# Designing an antibody Fv against a bacterial ABM domain protein

The starting design is an antibody Fv with no reliably predicted position on its target, a bacterial ABM domain-containing protein.

Starting design: VH: QVQLVQSGAEVQKPGASVKVSCKASGYTFTDRSMNWVRQATGQGLEWMGWMRPRSGYTGYAQKFQGRVTLTRNTSISTAYMELTSLRSEDTAVYYCATDEHELFSFRFYLAYWGQGTLVTVSS VL: DIQLTQSPSSLSASVGDSVTITCRASQGIRRSLAWYQQRPGKVPEVLIYARNTLHSGVPSRFSGSGSGTDFTLTISSLQPEDVATYYCQKFENGVWTFGQGTRLEIK

Target: MIYVIATIELEPGSREQFLAAFHALVPLVHAEQGCLEYGPAIDVATGLGPQLPLRSNVVTVMEKWESIEALKTHLIAPHMDEYRTKVSDIVLGMQLQVVEPA

Computed backbone of the complex, before any changes:
């Protein structure tokens, strides 16, 4: 079992458009074998001192997968290709953190 | 090194069909989309369609919808473009081209091109 | 489908000149626009992607700019090897669109 945190940077003002496409993707990912959790998140202000500054043009994707193999199969799925083509005009970049329970 | 090698020149009559092959090497065939673009002599580039080798999913330019079929054989890393009901204005060089493989960069441009296949349609 | 119209259709300039080629889109584009160079008898090669990012190995005299529906390719300090036809290209929703091309000649 692994956790994945994806940080997606977006063109300014495009986050609502991105989330609409991403919400349409989510049910398809939930149906994949080995998907335990998958959904988008945005920064929220808490007032806590250690919290980093809010990022208005970022979406964080919170994921849990049964295995690294399930994650790799997910990344090459046809619906992921369709999603990437839909958001190609607004995504600046993406980074992954892949971690396991310690 | 990425290479796309296309089948040889074709001469066809109006109303016939042509099928052009494109053999890929130097990358994992199923990781990149394959596109087909044509260019008549002295004319611009005209995108015909694309195909995802892993799934076989295709998208076609509206102008070619119903006349073009894009397929592949993943076991030999080869893509195919078939154009039916040929007309004299279909005389052109036909290119296969693949994008840069960037699963996480969201960059869509045609980085690697085949050498082109001349298809001549004459009566 | 989005349509791309380039201007001028052709131009002639001298070595050392600065030239600008325009690509106008029928709908707004944010970043997914590319520029290609096709030298005579050669296959097209990408110059610029993501509106203004220079492809690896492309000379810095090439630059891209623009927003909305109006985009430009600028060639500063024109060189003899820049004789080519230049195309803009957009990718959106599975559709690839090319402009009609701009032919550049050297006087």
């Amino acid at each position: 079992m692994i956790y994945v945190i994806a940080t997606i940077e977006l063109e300014p003002g495009s986050r609502e458009q991105f989330l609409a496409a991403f919400h349409a993707l989510v049910p398809l990912v939930h149906a994949e074998q080995g998907c335990l959790e998958y959904g988008p998140a945005i920064d929220v202000a808490t007032g806590l001192g250690p919290q980093l500054p809010l990022r208005s043009n970022v979406v964080t994707v919170m994921e849990k997968w049964e295995s690294i193999e399930a994650l790799k199969t997910h990344l090459i799925a046809p619906h992921m290709d369709e999603y990437r083509t839909k958001v190609s005009d607004i995504v600046l970049g993406m980074q992954l953190q892949v971690v396991e329970p310690a | 090194q990425v290479q796309l090698v296309q089948s040889g020149a074709e001469v066809q009559k109006p109303g016939a069909s042509v099928k052009v092959s494109c053999k890929a090497s130097g990358y994992t065939f199923t990781d990149r989309s394959m596109n087909w673009v044509r260019q008549a002599t002295g004319q611009g580039l005209e995108w015909m369609g694309w195909m995802r080798p892993r799934s076989g999913y295709t998208g076609y330019a509206q102008k070619f919808q119903g006349r073009v079929t894009l397929t592949r054989n993943t076991s030999i890393s080869t893509a195919y473009m078939e154009l039916t009901s040929l007309r004299s204005e279909d005389t052109a060089v036909y290119y296969c081209a693949t994008d840069e493989h960037e699963l996480f960069s969201f960059r869509f441009y045609l980085a690697y091109w085949g050498q082109g296949t001349l298809v001549t349609v004459s009566s | 489908d989005i349509q791309l119209t380039q201007s001028p259709s052709s131009l002639s300039a001298s070595v050392g000149d600065s030239v600008t080629i325009t690509c106008r889109a029928s709908q707004g584009i944010r970043r997914s626009l590319a520029w290609y160079q096709q030298r005579p008898g050669k296959v097209p090669e990408v110059l610029i992607y993501a509106r203004n990012t220079l492809h690896s190995g492309v000379p810095s005299r090439f630059s891209g700019s623009g927003s909305g529906t109006d985009f430009t390719l600028t060639i500063s300090s024109l060189q003899p090897e820049d004789v080519a036809t230049y195309y803009c290209q957009k990718f959106e929703n599975g559709v690839w669109t090319f402009g009609q091309g701009t032919r550049l000649e050297i006087k």

All structures and outcomes come from computer predictions and their scores, not from experiments. Numbering runs sequentially along each chain, and binder residues are marked VH or VL. Each trial mutates the best design so far, the incumbent, and is compared with it.

## Trial 1

VL R31->N in CDR-L1 and VL H55->Q in CDR-L2 are together inferior by the score, so the starting design stays. Neither design can be placed reliably, leaving no contacts to explain the loss.

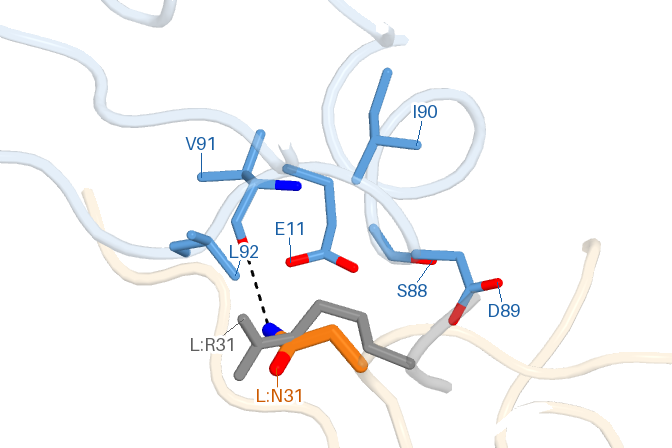
VL R31->N near target E11 and S88 to L92, with the old side chain gray, the new one orange and target residues blue. Throughout, dashed lines are the polar contacts of just the one model drawn; the text goes by what most predictions agree on, which may be fewer bonds.

## Trial 2

With VH R52->N in CDR-H2, predicted affinity decreases, and the mutation is dropped. The loop loses a positive charge, but the Fv's placement remains too uncertain to interpret.

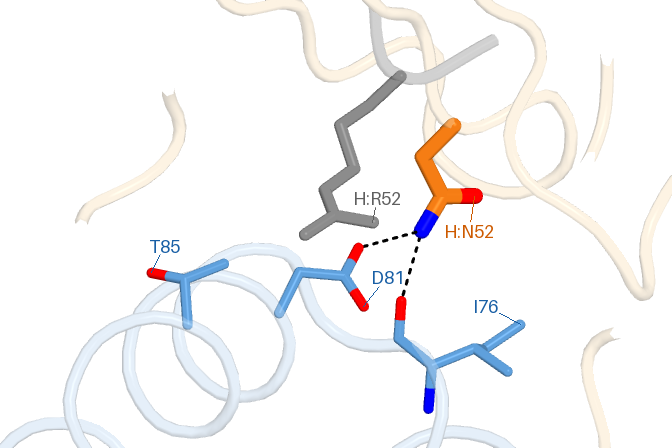
VH R52->N with target I76, D81 and T85.

## Trial 3

VH R54->Y in CDR-H2 and VL S32->T in CDR-L1 leave computed binding about level, and neither is kept. Contacts do emerge: VH Y54 rests against target I76, while VL T32 meets target S88 and hydrogen-bonds to target D89. A more definite placement need not score better.

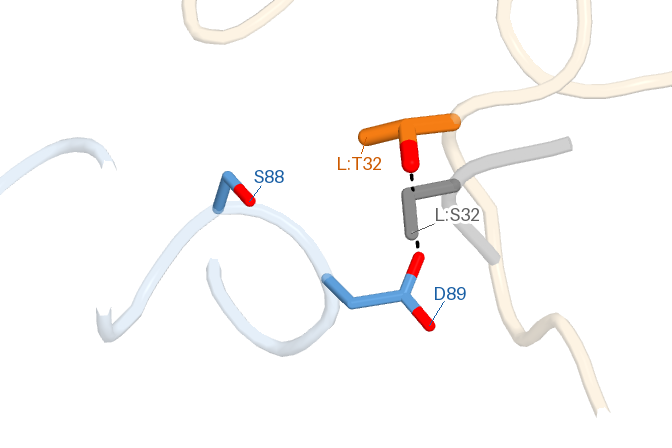
VL S32->T with target S88 and D89.

## Trial 4

With VH R54->I and VL N93->D in CDR-L3, the modelled interaction gets stronger, giving a new incumbent. VH I54 lies against target I76, while VL D93 only grazes target T85 and K86. Isoleucine plausibly suits this hydrophobic helix residue. However, tyrosine reaches it in trial 3 without a gain, and neither mutation is tested alone.

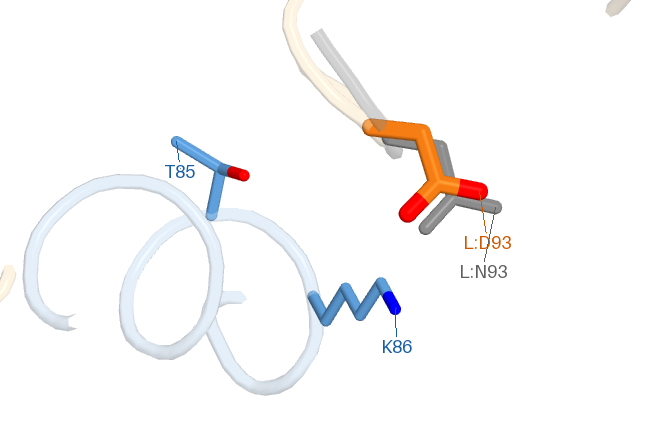
VL N93->D with target T85 and K86.

## Trial 5

VH H101->S in CDR-H3 with VL R31->N sends computed binding sharply down, and both are discarded. In the incumbent, VH H101 leans on target R84, while VL R31 forms a salt bridge with target E11 and contacts target D89 and L92. The mutant has no dependable placement, perhaps because shorter side chains weaken both footholds at once.

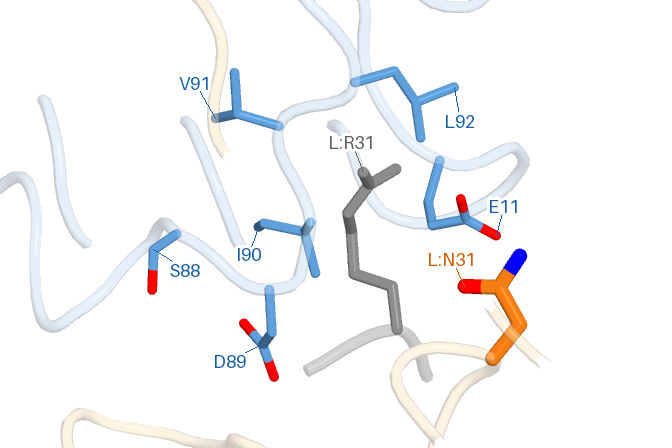
VL R31->N with target E11, D89 and L92.

## Trial 6

Combining VH R52->N with VL R31->N is far inferior by the score, so the incumbent stands. VH R52 and VL R31 form salt bridges with target D81 and E11, respectively. Neutral asparagines cannot replace that charge pairing, which may be why the Fv loses its defined position.

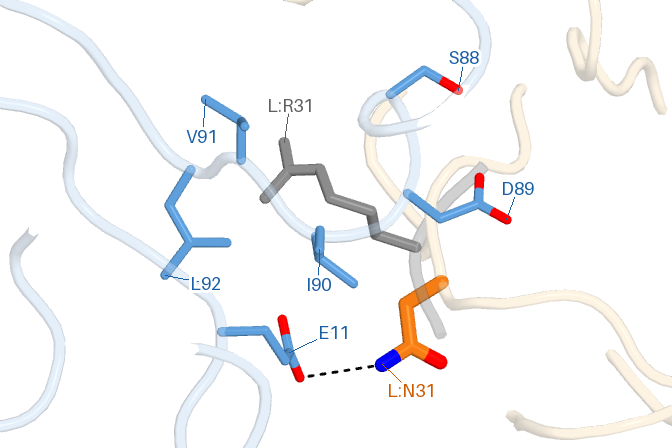
VL R31->N beside target E11 and the stretch from S88 to L92.

## Trial 7

With VH L110->P in CDR-H3 and VL R31->N, predicted affinity increases, and both are kept. VL N31 gives up arginine's salt bridge to target E11 but adds hydrogen bonds to the target backbone at D89 and V91. VL D93 gains a main-chain bond with target T85, while VH F104 loses touch with target L96.

VH position 110 has no lasting target contact before or after. Since VL R31->N is part of losing pairs earlier, proline may reshape CDR-H3 in a way that lets the asparagine fit.

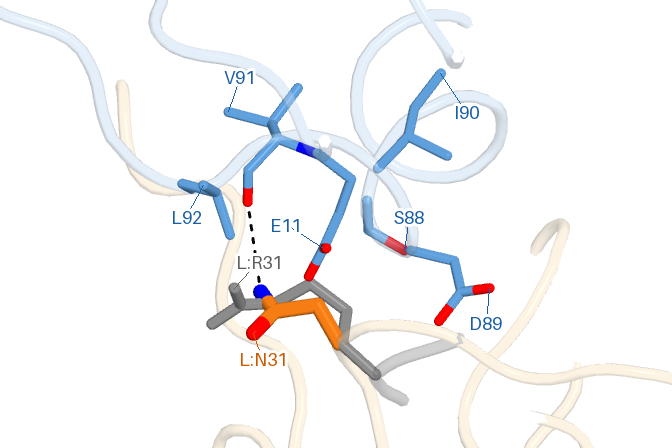
VL R31->N with target E11, D89, V91 and their neighbours.

## Trial 8

VH F106->P in CDR-H3 makes the modelled interaction much weaker and is rejected. The phenylalanine nestles among target Y83, R84, V87, V91 and M94, a largely hydrophobic patch. With proline, the Fv cannot be placed reliably. The ring is probably an anchor, although proline may also distort the loop.

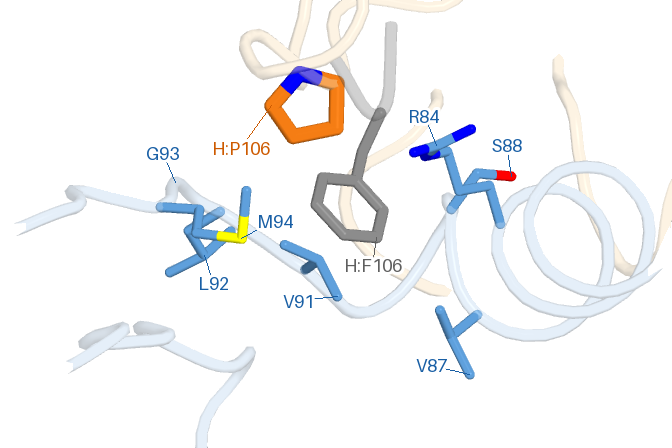
VH F106->P with target R84, V87, S88 and V91 to M94.

## Trial 9

VL L33->F in CDR-L1 with VL W96->L in CDR-L3 is superior by the score and becomes the incumbent. Neither position steadily touches the target before or after, so the effect is probably indirect, through loop packing.

VH Y57 now reaches target D81, VL N31 shifts its packing from target D89 to L92, and VL S32 trades a hydrogen bond to target D89 for one to the backbone of target S88. VH L103 loses its bond to target R84.

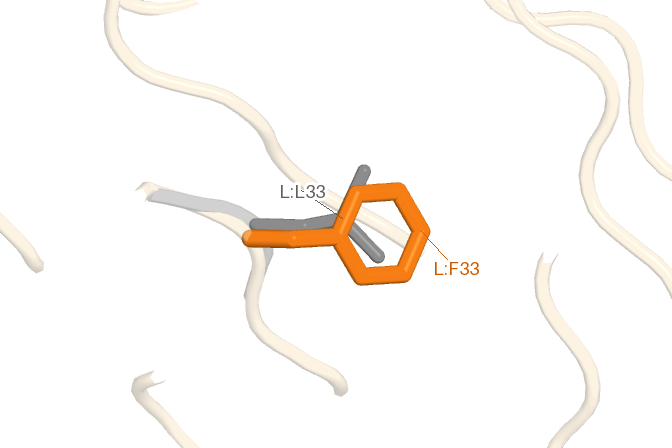
VL L33->F, with no target residue near enough to draw.

## Trial 10

Computed binding goes up with VH S33->G in CDR-H1 and VH R52->N, and both carry forward. VH R52 pairs with target D81 but also sits near the positive target R84. Asparagine hydrogen-bonds to target D81 without that repulsion, and VH S55 gains a bond to the same residue. Meanwhile, VH W50 leaves target T85, and VL E92 approaches the like-charged target D89.

VH position 33 makes no steady contact. Because VH R52->N fares poorly in trials 2 and 6, any benefit seems to depend on the glycine or on other intervening mutations.

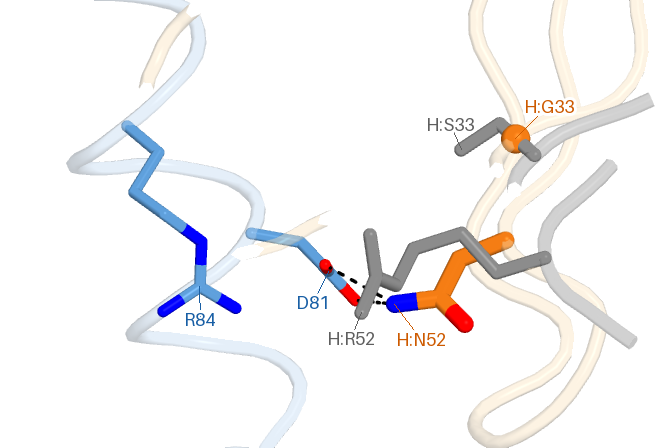
VH R52->N and VH S33->G with target D81 and R84.

## Trial 11

VH L103->P in CDR-H3 leaves predicted affinity essentially unchanged and is not adopted. In this comparison, both residues hydrogen-bond to target R84 through their backbone, suggesting that the side chain matters little.

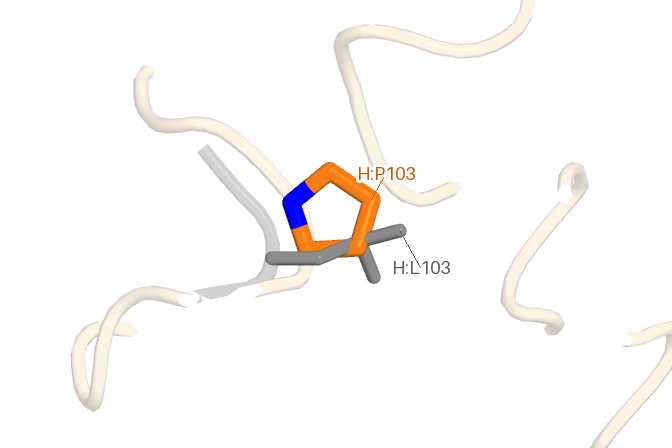
VH L103->P, with no target residue within drawing range.

## Trial 12

With VH Y57->K in CDR-H2 and VL S32->G, predicted affinity decreases steeply, and the incumbent stays. Lysine gains a salt bridge with target E82 but loses tyrosine's contact with target D81. That aspartate also loses its packing with VH N52 and its bond to VH S55, though VH W50 moves against it. Glycine, lacking serine's hydroxyl, loses bonds to the target backbone at S88 and D89. The new salt bridge apparently cannot offset these losses.

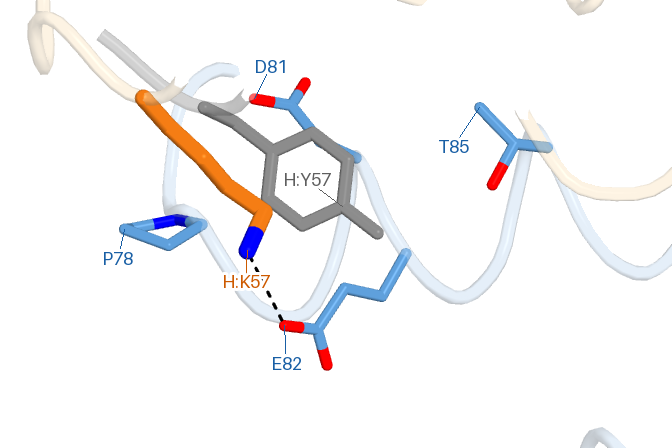
VH Y57->K with target P78, D81, E82 and T85.

## Trial 13

VH N52->D with VL S32->N is far inferior by the score and is dropped. VH D52 puts a negative charge beside target D81, replacing a hydrogen bond with likely repulsion. The bulkier VL N32 bonds to target S88 but loses serine's bonds to the target backbone. VL F91 also parts from target S88, and VL N31 from target L92. Either mutation could account for the drop.

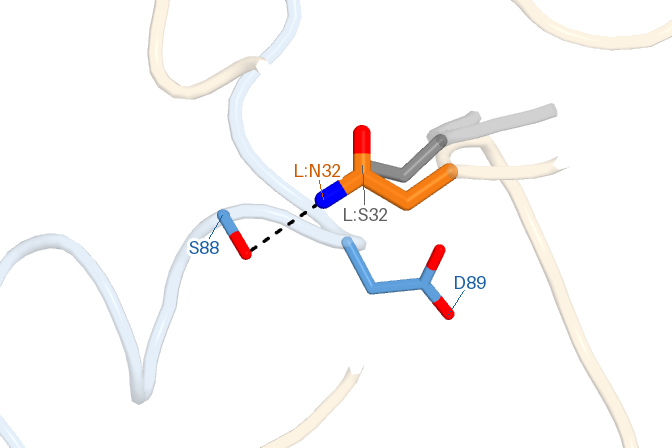
VL S32->N with target S88 and D89.

## Trial 14

The modelled interaction gets weaker with VH F104->W and VH F106->I in CDR-H3, so neither is kept. VH F104 sits against target L75, whereas the larger tryptophan only skims target L75, R84 and M94. VH I106 holds most of the hydrophobic patch and adds target S88, but misses target M94. Shape appears to matter beyond hydrophobicity, though the two effects cannot be separated.

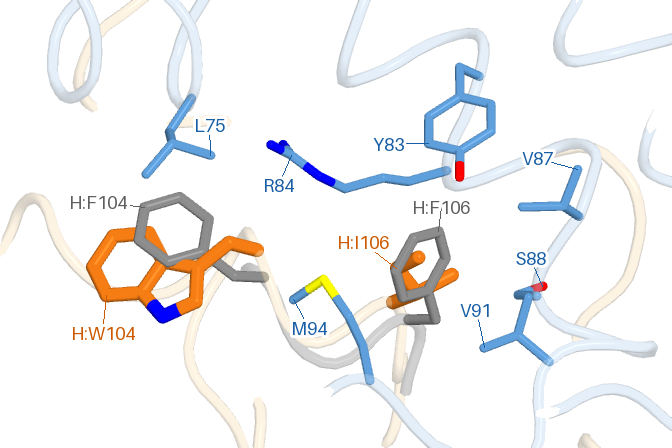
VH F106->I and VH F104->W with target L75, Y83, V87, V91 and M94.

## Trial 15

Computed binding goes down with VH I54->T and VH Y57->L, leaving the incumbent in place. The smaller, polar threonine scarcely reaches target I76, and leucine only brushes target D81 and E82, where tyrosine lies closely. VH F104 also loses target L75. Looser packing along this helical surface is the likely cause.

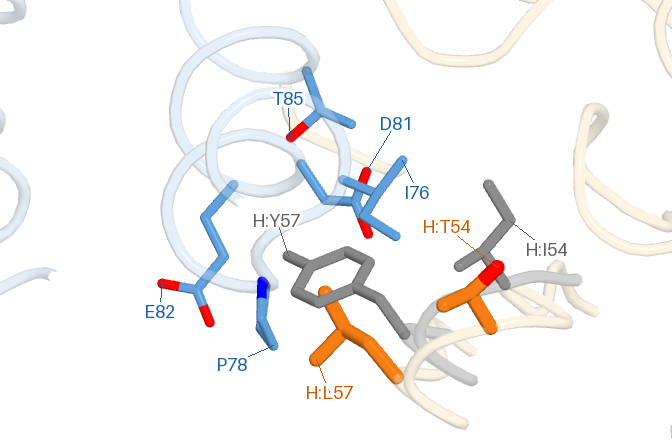
VH Y57->L and VH I54->T with target I76, P78, D81, E82 and T85.

## Trial 16

With VL E92->N in CDR-L3, predicted affinity increases, and the mutation is kept. Glutamate holds a negative charge near target D89, while neutral asparagine lightly touches target T85 and D89. VL G94 gains a main-chain hydrogen bond with target T85. Relief from repulsion probably lets the loop settle.

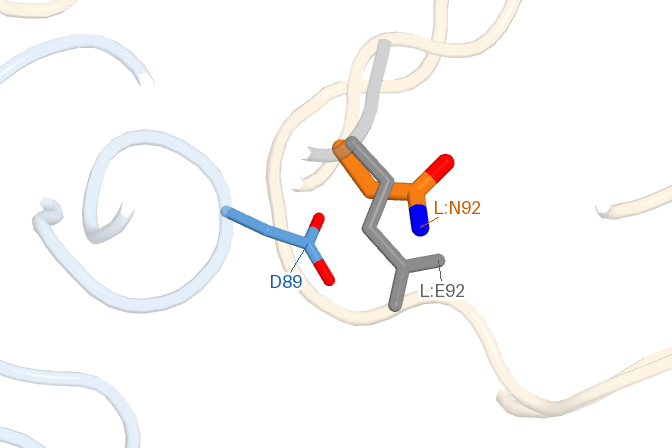
VL E92->N with target D89.

## The resulting design

The design from trial 16 is the overall best, far superior to the start by the score and with a confidently predicted interface. It carries VH S33->G, R52->N, I54 in place of R54, and L110->P, plus VL R31->N, L33->F, E92->N, N93->D and W96->L.

Final design: VH: QVQLVQSGAEVQKPGASVKVSCKASGYTFTDRGMNWVRQATGQGLEWMGWMNPISGYTGYAQKFQGRVTLTRNTSISTAYMELTSLRSEDTAVYYCATDEHELFSFRFYPAYWGQGTLVTVSS VL: DIQLTQSPSSLSASVGDSVTITCRASQGIRNSFAWYQQRPGKVPEVLIYARNTLHSGVPSRFSGSGSGTDFTLTISSLQPEDVATYYCQKFNDGVLTFGQGTRLEIK

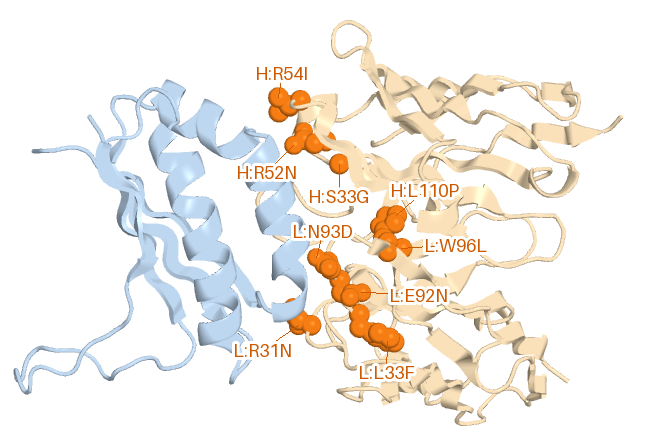
The whole final complex, with the target pale blue, the binder pale orange and side chains that differ from the start as orange spheres.

## What this target wants

The predictions favor hydrophobic side chains on the target's helical surface. VH F106 covers the patch around target Y83, V87, V91 and M94, while VH F104 and VH I54 cover target L75 and I76. The rings of VH Y57, VH F108 and VL F91 extend the packing from target P78 to S88.

Around the acidic target D81 and D89, they favor compact, neutral hydrogen-bonding residues: VH N52 and S55 for the former, and VL N31 and S32 for the latter and its neighbouring backbone. Both asparagines succeed only in certain combinations. Arginine suits the area around target E11, where VL R30 packs and VL R51 forms a salt bridge.

The predictions disfavor acidic side chains facing target D81 or D89, proline at VH position 106, and combinations that sacrifice close aromatic packing or bonds to the target backbone, even in exchange for a salt bridge.